Student: The target is the ferric uptake regulation protein from Eubacteriales: MPKYAEEILAAVTELQQHPTAEQVFLEMKREHPSIALGTVYKHLNGLAEEGLLLRITEQGSPDRYDRTERHDHLICSRCGKIADVHLPDIQSRIEHALGREILSYDLKIRYICPDCRKQEENNAEGGTQ

The starting nanobody, numbered sequentially along its chain, is: QVQLQESGGGLVQAGGSLRLSCAASGSIFRFLNMGWYRQAPGKEREFVATISGSGVTRYADSVKGRFTISRDNAKNTVYLQMNSLKPEDTAVYYCAVERGYIRGNPNYVRYWGQGTQVTVSS

Folding the sequences together gives this model.
Amino acid sequence: MPKYAEEILAAVTELQQHPTAEQVFLEMKREHPSIALGTVYKHLNGLAEEGLLLRITEQGSPDRYDRTERHDHLICSRCGKIADVHLPDIQSRIEHALGREILSYDLKIRYICPDCRKQEENNAEGGTQ
Amino acid sequence: QVQLQESGGGLVQAGGSLRLSCAASGSIFRFLNMGWYRQAPGKEREFVATISGSGVTRYADSVKGRFTISRDNAKNTVYLQMNSLKPEDTAVYYCAVERGYIRGNPNYVRYWGQGTQVTVSS
Repeated sequence: MPKYAEEILAAVTELQQHPTAEQVFLEMKREHPSIALGTVYKHLNGLAEEGLLLRITEQGSPDRYDRTERHDHLICSRCGKIADVHLPDIQSRIEHALGREILSYDLKIRYICPDCRKQEENNAEGGTQ
Repeated sequence: QVQLQESGGGLVQAGGSLRLSCAASGSIFRFLNMGWYRQAPGKEREFVATISGSGVTRYADSVKGRFTISRDNAKNTVYLQMNSLKPEDTAVYYCAVERGYIRGNPNYVRYWGQGTQVTVSS
């Protein structure tokens, strides 16, 4: 196996923060002080190309990496922050509604995250002063 | 690169049972989404069962209740227990590593095993 592959998979899977390559690199440096960022990129992109990680691309933002275990994402329309959600029985509900088996689905949920909602509330209140 | 080797196929009478095994190489098995597919003569390869890295299972309707997929991460092995076998279960059975999220679609498989023949006689 490639050196570091297991540790990189563990870092992406267990952090559940949808890390960028730089974030994975900083984590890897804790155990491997001399590791190069290019080495981490090579491993991340190789694993993503093999389908053992997911690469999440947003225009104007660094790529993020995620585990291949099914879970759904909330994406804040204001700040772009991604939060994981567990929505139970979605595949079963889709199959029931359709009356047939499905192979897969993709779900992207956009909302305004609590931090951005609080910012909007503060700006409205500050505007009255 | 992940290498896959199936075993446990053979000839069995209708109503009988077989257990297929698939050994995977390497240290990353616990992160892999695994599946079993099958191909009967003259037909396209079709989904049978999948199991995620965390153990979540899914089955084709034609085998639900009769087949059970499981995994043993300490042995780098995935299993398919096949009970109440029918002649229409006759096929070459392939172990697979899924690409990305589990889709149960052979076009999204990353690595295939070589296959093991299962023949169910009436």

Tutor: All structures and binding effects discussed here are computed predictions, not measurements.

Student: What does R103N in the binder's CDR3 do?

Tutor: It is predicted to be damaging. R103 only grazes the target's L103 and S104, and asparagine keeps no steady contact. The longer reach or positive charge may matter, but such faint contacts explain little. The starting design remains the running best.

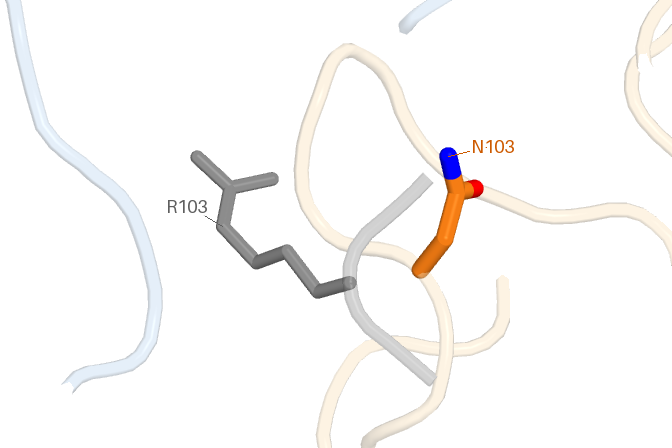
R103N, with the old binder overlaid on the new pose, the old side chain gray and the new one orange; target residues, blue in close-ups, are too distant to appear. Here and below, any dashes link polar atoms that lie close in one sampled model; the text follows the consensus of the predictions, so the two can differ.

Student: And R110I, also in CDR3?

Tutor: This mutation is predicted to be tolerated, with no real gain, so it is not kept. Arginine rests against the target's E50, whereas isoleucine rests against G51. Binder N105 gains a hydrogen bond to target E101, while binder N33 and R99 lose bonds to the target backbone, so the changes may cancel.

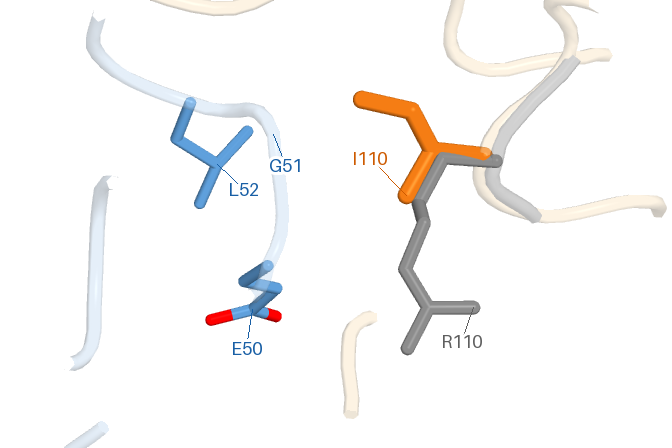
R110I near target E50, G51 and L52, with the old binder overlaid on the new pose.

Student: What about L32I in CDR1?

Tutor: The predicted effect is strongly negative. L32 makes a hydrophobic contact with the target's L52, and with isoleucine the binder has no reliable placement. The two side chains are the same size, so branching nearer the backbone may be the problem.

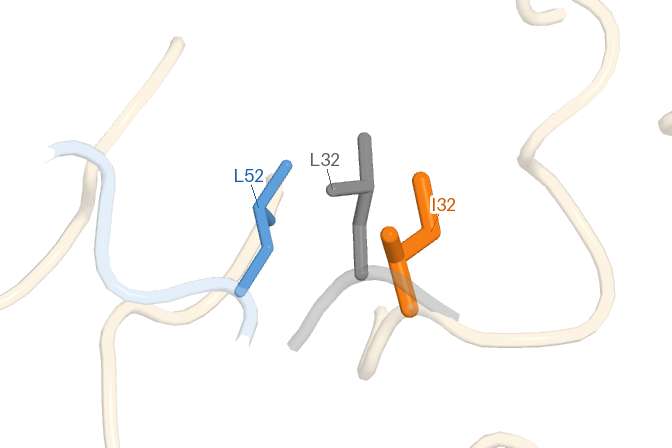
L32I beside target L52.

Student: How does a mutant with G26E in CDR1 and Y111H in CDR3 fare?

Tutor: It is expected to reduce affinity. G26 has no steady target contact, and glutamate merely brushes the target's M1. Histidine loses Y111's hydrogen bond to target E50, perhaps because it is shorter, and binder R99 loses its bond to the backbone of target E49. Either mutation could be responsible.

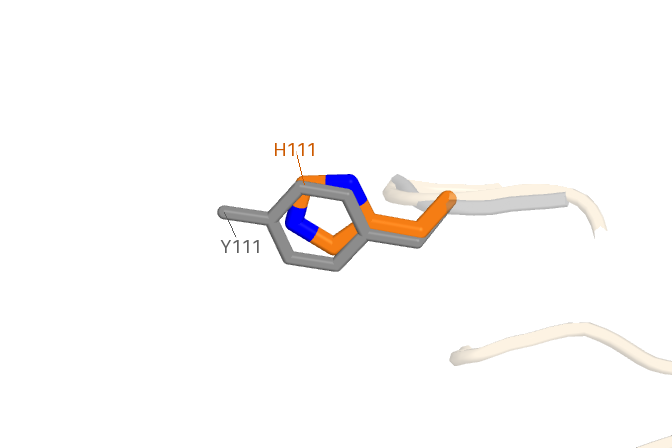
Y111H, with the old binder overlaid on the new pose and no target residue near enough to draw.

Student: What happens with S52G in CDR2?

Tutor: That is predicted to be damaging. The serine hydroxyl hydrogen-bonds to E69 in a target loop, and glycine, lacking a side chain, hardly reaches it. Binder R99 and Y111 also lose their bonds to target E49 and E50. A new salt bridge from binder R30 to target E14 apparently does not compensate.

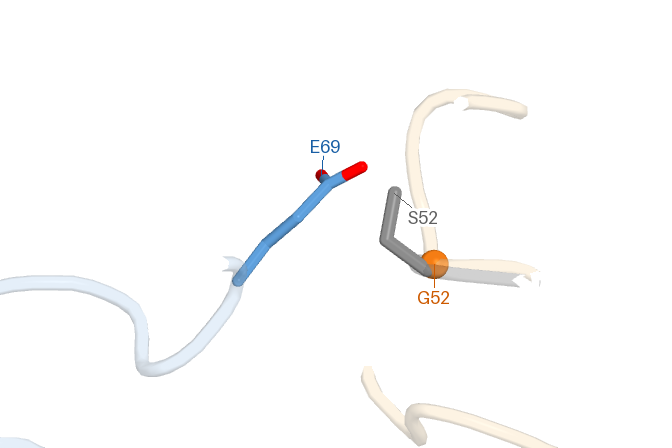
S52G beside target E69, with the old binder overlaid on the new pose.

Student: And G53D, next door?

Tutor: Affinity is expected to fall. G53 lies just within reach of the target's E69, and the aspartate mutant cannot be placed with confidence. A plausible cause is repulsion between the two carboxylates.

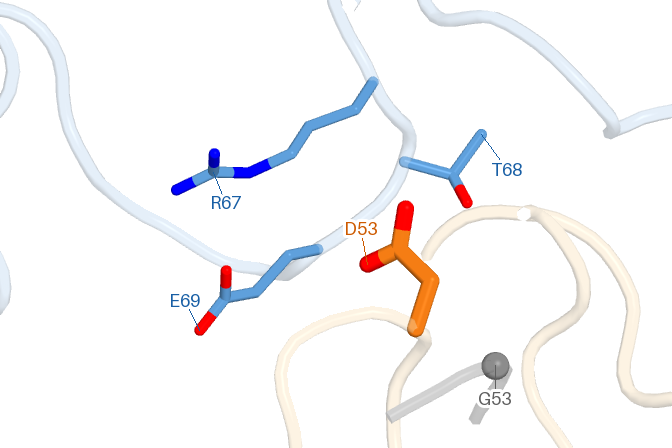
G53D near target R67, T68 and E69.

Student: What does G26S do by itself?

Tutor: The predicted effect is negative. Neither residue makes steady contact with the target, although binder Y111 loses its bond to target E50. The local contacts offer no explanation. Both mutants that replace G26 fare worse, so CDR1 may benefit from glycine's backbone freedom.

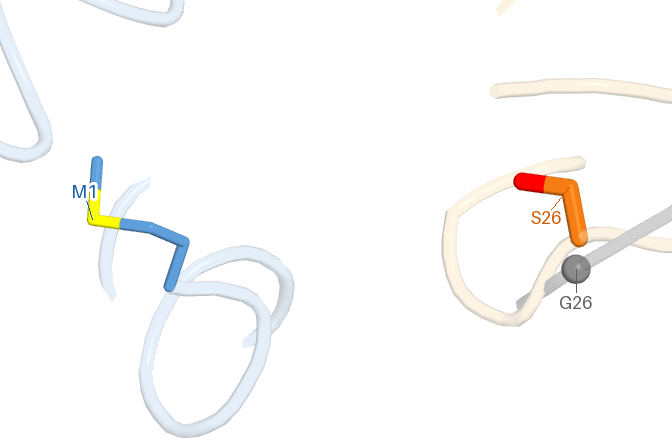
G26S near target M1.

Student: What about Y101L in CDR3?

Tutor: It is predicted to be advantageous, and this mutant becomes the running best. Leucine sits against the same target residues as tyrosine: L54, T68, E69 and R70. Elsewhere, binder I102 and Y108 gain contact with target L103, and binder S52 settles against target E69. The smaller, nonpolar side chain may fill the site while letting its neighbors come closer.

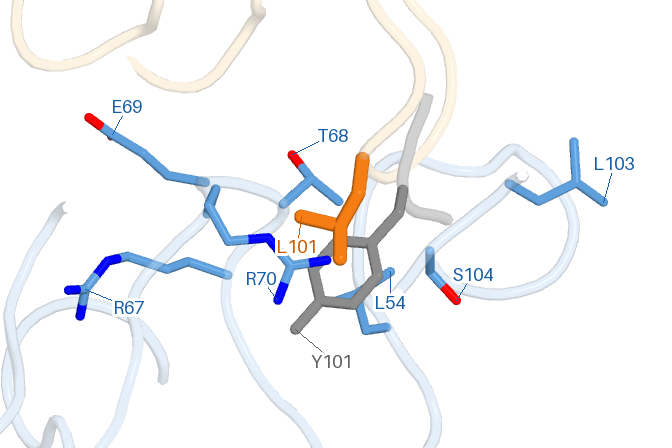
Y101L with target L54, R67, T68, E69, R70, L103 and S104.

Student: On that background, what do N33R in CDR1 and G100N in CDR3 do together?

Tutor: They are expected to reduce affinity sharply. N33 hydrogen-bonds to the target's T68, including its backbone, and G100 makes a backbone-to-backbone bond with target G51. The mutant has no dependable binding position. Added bulk at either close approach could be the cause, but the two cannot be separated here.

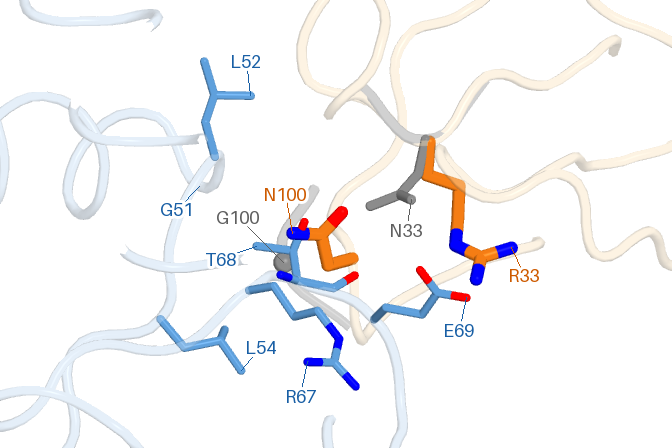
N33R and G100N overlaid on the earlier design's pose, near target G51, L52, L54, R67, T68 and E69.

Student: How about R30S in CDR1?

Tutor: This is predicted to be severely damaging. R30 forms a salt bridge with E6 on a target helix, and with serine no convincing complex emerges. Serine has neither the charge nor the reach, which suggests that this bridge helps anchor CDR1.

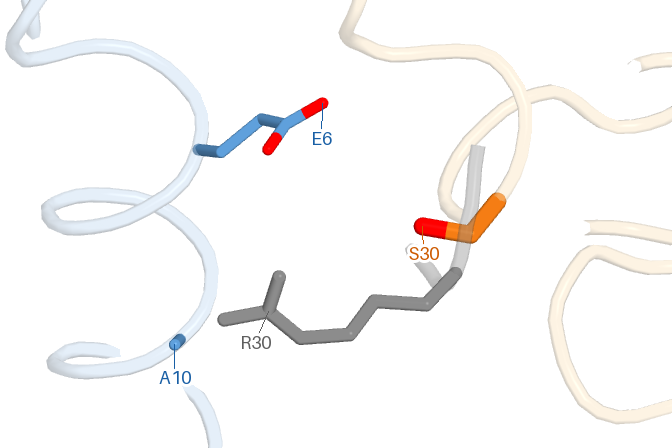
R30S near target E6 and A10.

Student: Back at position 32, what does L32F do?

Tutor: Again the predicted effect is strongly negative. Swapping the leucine that meets target L52 for an aromatic ring leaves the binder's placement uncertain. Isoleucine and phenylalanine are both hydrophobic, so this spot seems to need leucine's particular shape.

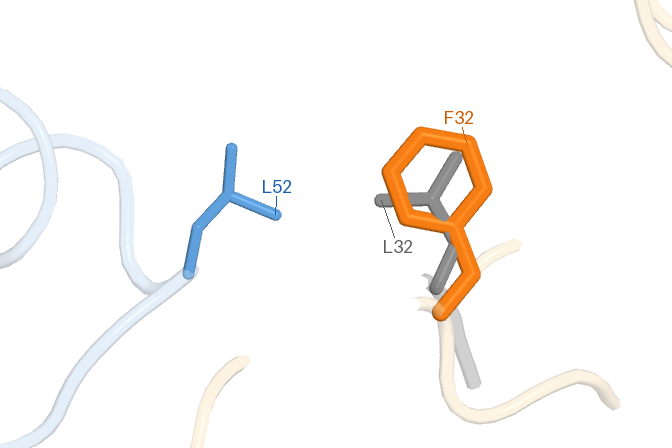
L32F beside target L52.

Student: And S54Y in CDR2?

Tutor: A large drop in affinity is expected. Serine hydrogen-bonds to the target's E69, whereas tyrosine lies against T13, R67 and E69 without that bond. Binder L32 loses contact with target L52, binder S52 fits less closely against target E69, and binder Y111 loses its bond to target E50. The ring may gain its own contacts by pushing the rest of the binder out of place.

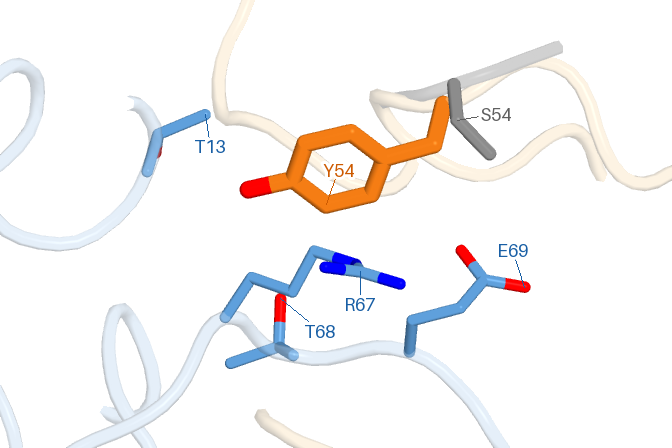
S54Y among target T13, R67, T68 and E69.

Student: What does N33T do alone?

Tutor: It is predicted to be tolerated, leaving the running best unchanged. Threonine gives up asparagine's hydrogen bonds to the target's T68 and only skims that residue. Those bonds therefore look dispensable, at least with a small replacement. This does not tell us whether arginine would fit.

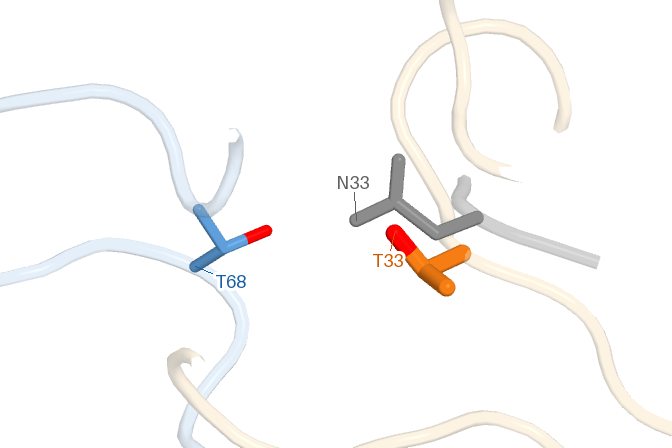
N33T beside target T68.

Student: What about S52P in CDR2 with V97F in CDR3?

Tutor: The pair is predicted to be damaging. Proline loses serine's hydrogen bond and close contact with the target's E69. Phenylalanine leans on target L52, which valine scarcely reaches, and binder I102 and R103 gain contacts with target Q91. Losing the hydroxyl is a reasonable suspect, given S52G, but V97F may contribute too.

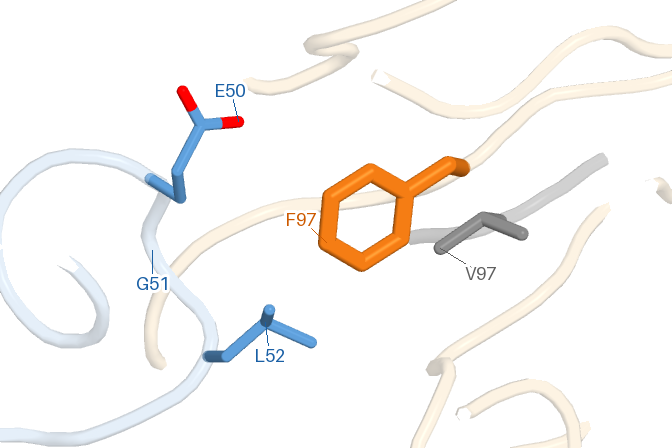
V97F near target E50, G51 and L52.

Student: How does R58K in CDR2 fare?

Tutor: It is expected to enhance affinity, and it joins Y101L in the running best. R58 forms a salt bridge with target E95 in the starting design, but after Y101L it only grazes target D89. Lysine lies against D89, forms a salt bridge with it and hydrogen-bonds to target S92. Binder I102 and R103 also engage target Q91. The charge is unchanged, so lysine's slimmer tip probably suits this spot better.

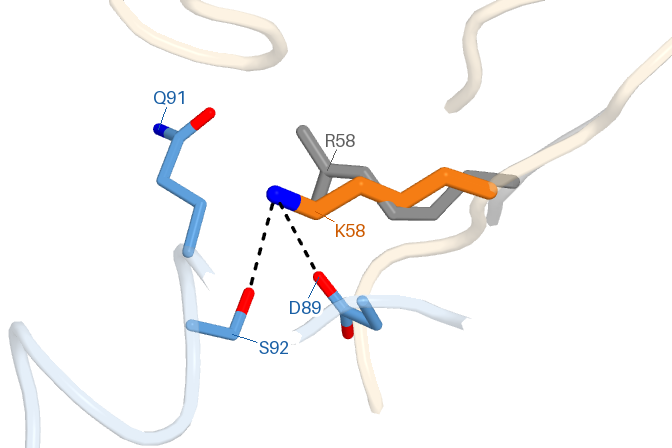
R58K with target D89, Q91 and S92.

Student: And Y108F together with R110A, both in CDR3?

Tutor: The predicted effect is positive, so both are carried into the running best. Phenylalanine keeps tyrosine's contact with the target's L103, a nonpolar partner with no need for a hydroxyl. Alanine gives up arginine's close contact with target E50 and just brushes E50 and L52. Meanwhile binder R99 gains hydrogen bonds to the backbone of target E49 and E50. Trimming position 110 may give R99 room, but neither mutation can be credited alone.

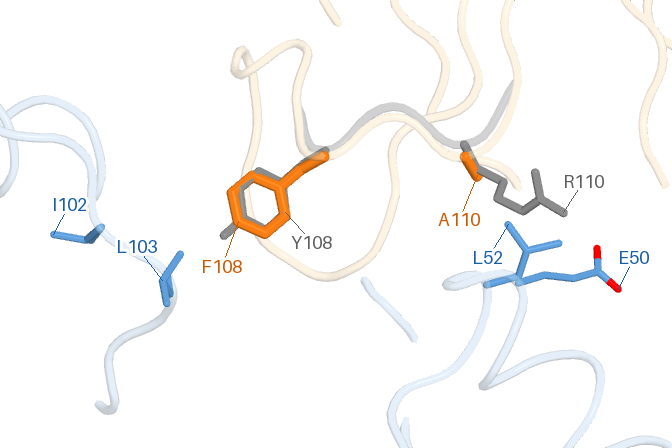
Y108F and R110A with target E50, L52, I102 and L103.

Student: What does G53S in CDR2 do?

Tutor: It is predicted to be tolerated, but brings no clear gain and is not kept. Serine adds a hydrogen bond to the target's E69, which glycine hardly contacts. Binder S52 and S54 already bond to E69, so another donor may add little. Since serine fits, the trouble with G53D probably comes from aspartate's charge or greater size.

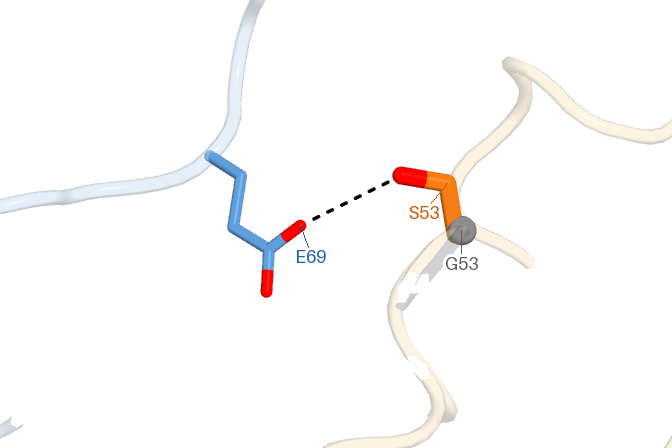
G53S beside target E69.

Student: Which design is best overall?

Tutor: The one carrying R58K, Y101L, Y108F and R110A. It is predicted to bind far better than the start, with a confidently modelled interface. Its sequence is: QVQLQESGGGLVQAGGSLRLSCAASGSIFRFLNMGWYRQAPGKEREFVATISGSGVTKYADSVKGRFTISRDNAKNTVYLQMNSLKPEDTAVYYCAVERGLIRGNPNFVAYWGQGTQVTVSS

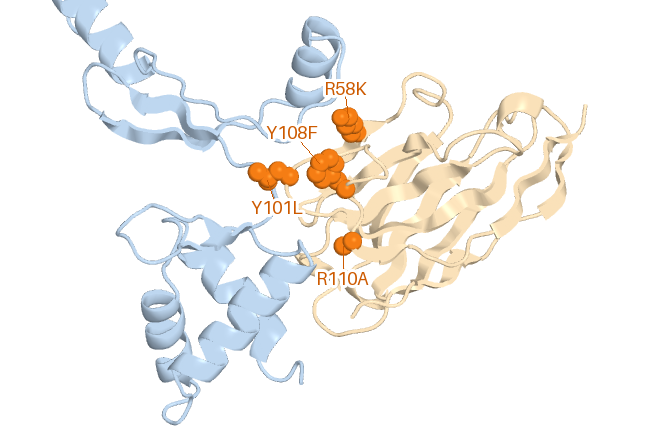
The final complex, with the target pale blue, the binder pale orange and side chains that differ from the start as orange spheres.

Student: So what does this target want from a binder?

Tutor: In CDR1, the predictions favor R30 for a salt bridge to target E6, with hydrophobic I28 and F31 along the same helix, though those two are never varied. Position 32 favors leucine against target L52, while position 33 accepts asparagine or threonine.

In CDR2, they favor small hydrogen-bond donors, S52 and S54, facing target E69, with glycine or serine between them. Lysine at 58 suits target D89 and S92.

In CDR3, they favor leucine at 101 against target L54 and the T68 to R70 loop, and nonpolar I102 and F108 against target L103, with F108 supported only in combination with A110. Binder R99, G100 and Y111 supply hydrogen bonds to the target's E49 to G51 stretch, and arginine is preferred to asparagine at binder position 103.

The predictions argue against reshaping L32, removing R30's charge, replacing G26, dropping the hydroxyl at 52, or putting an acid at 53 or a large ring at 54. An extra contact is not enough by itself: the favored mutations keep the existing anchors and appear to let neighboring residues fit more closely.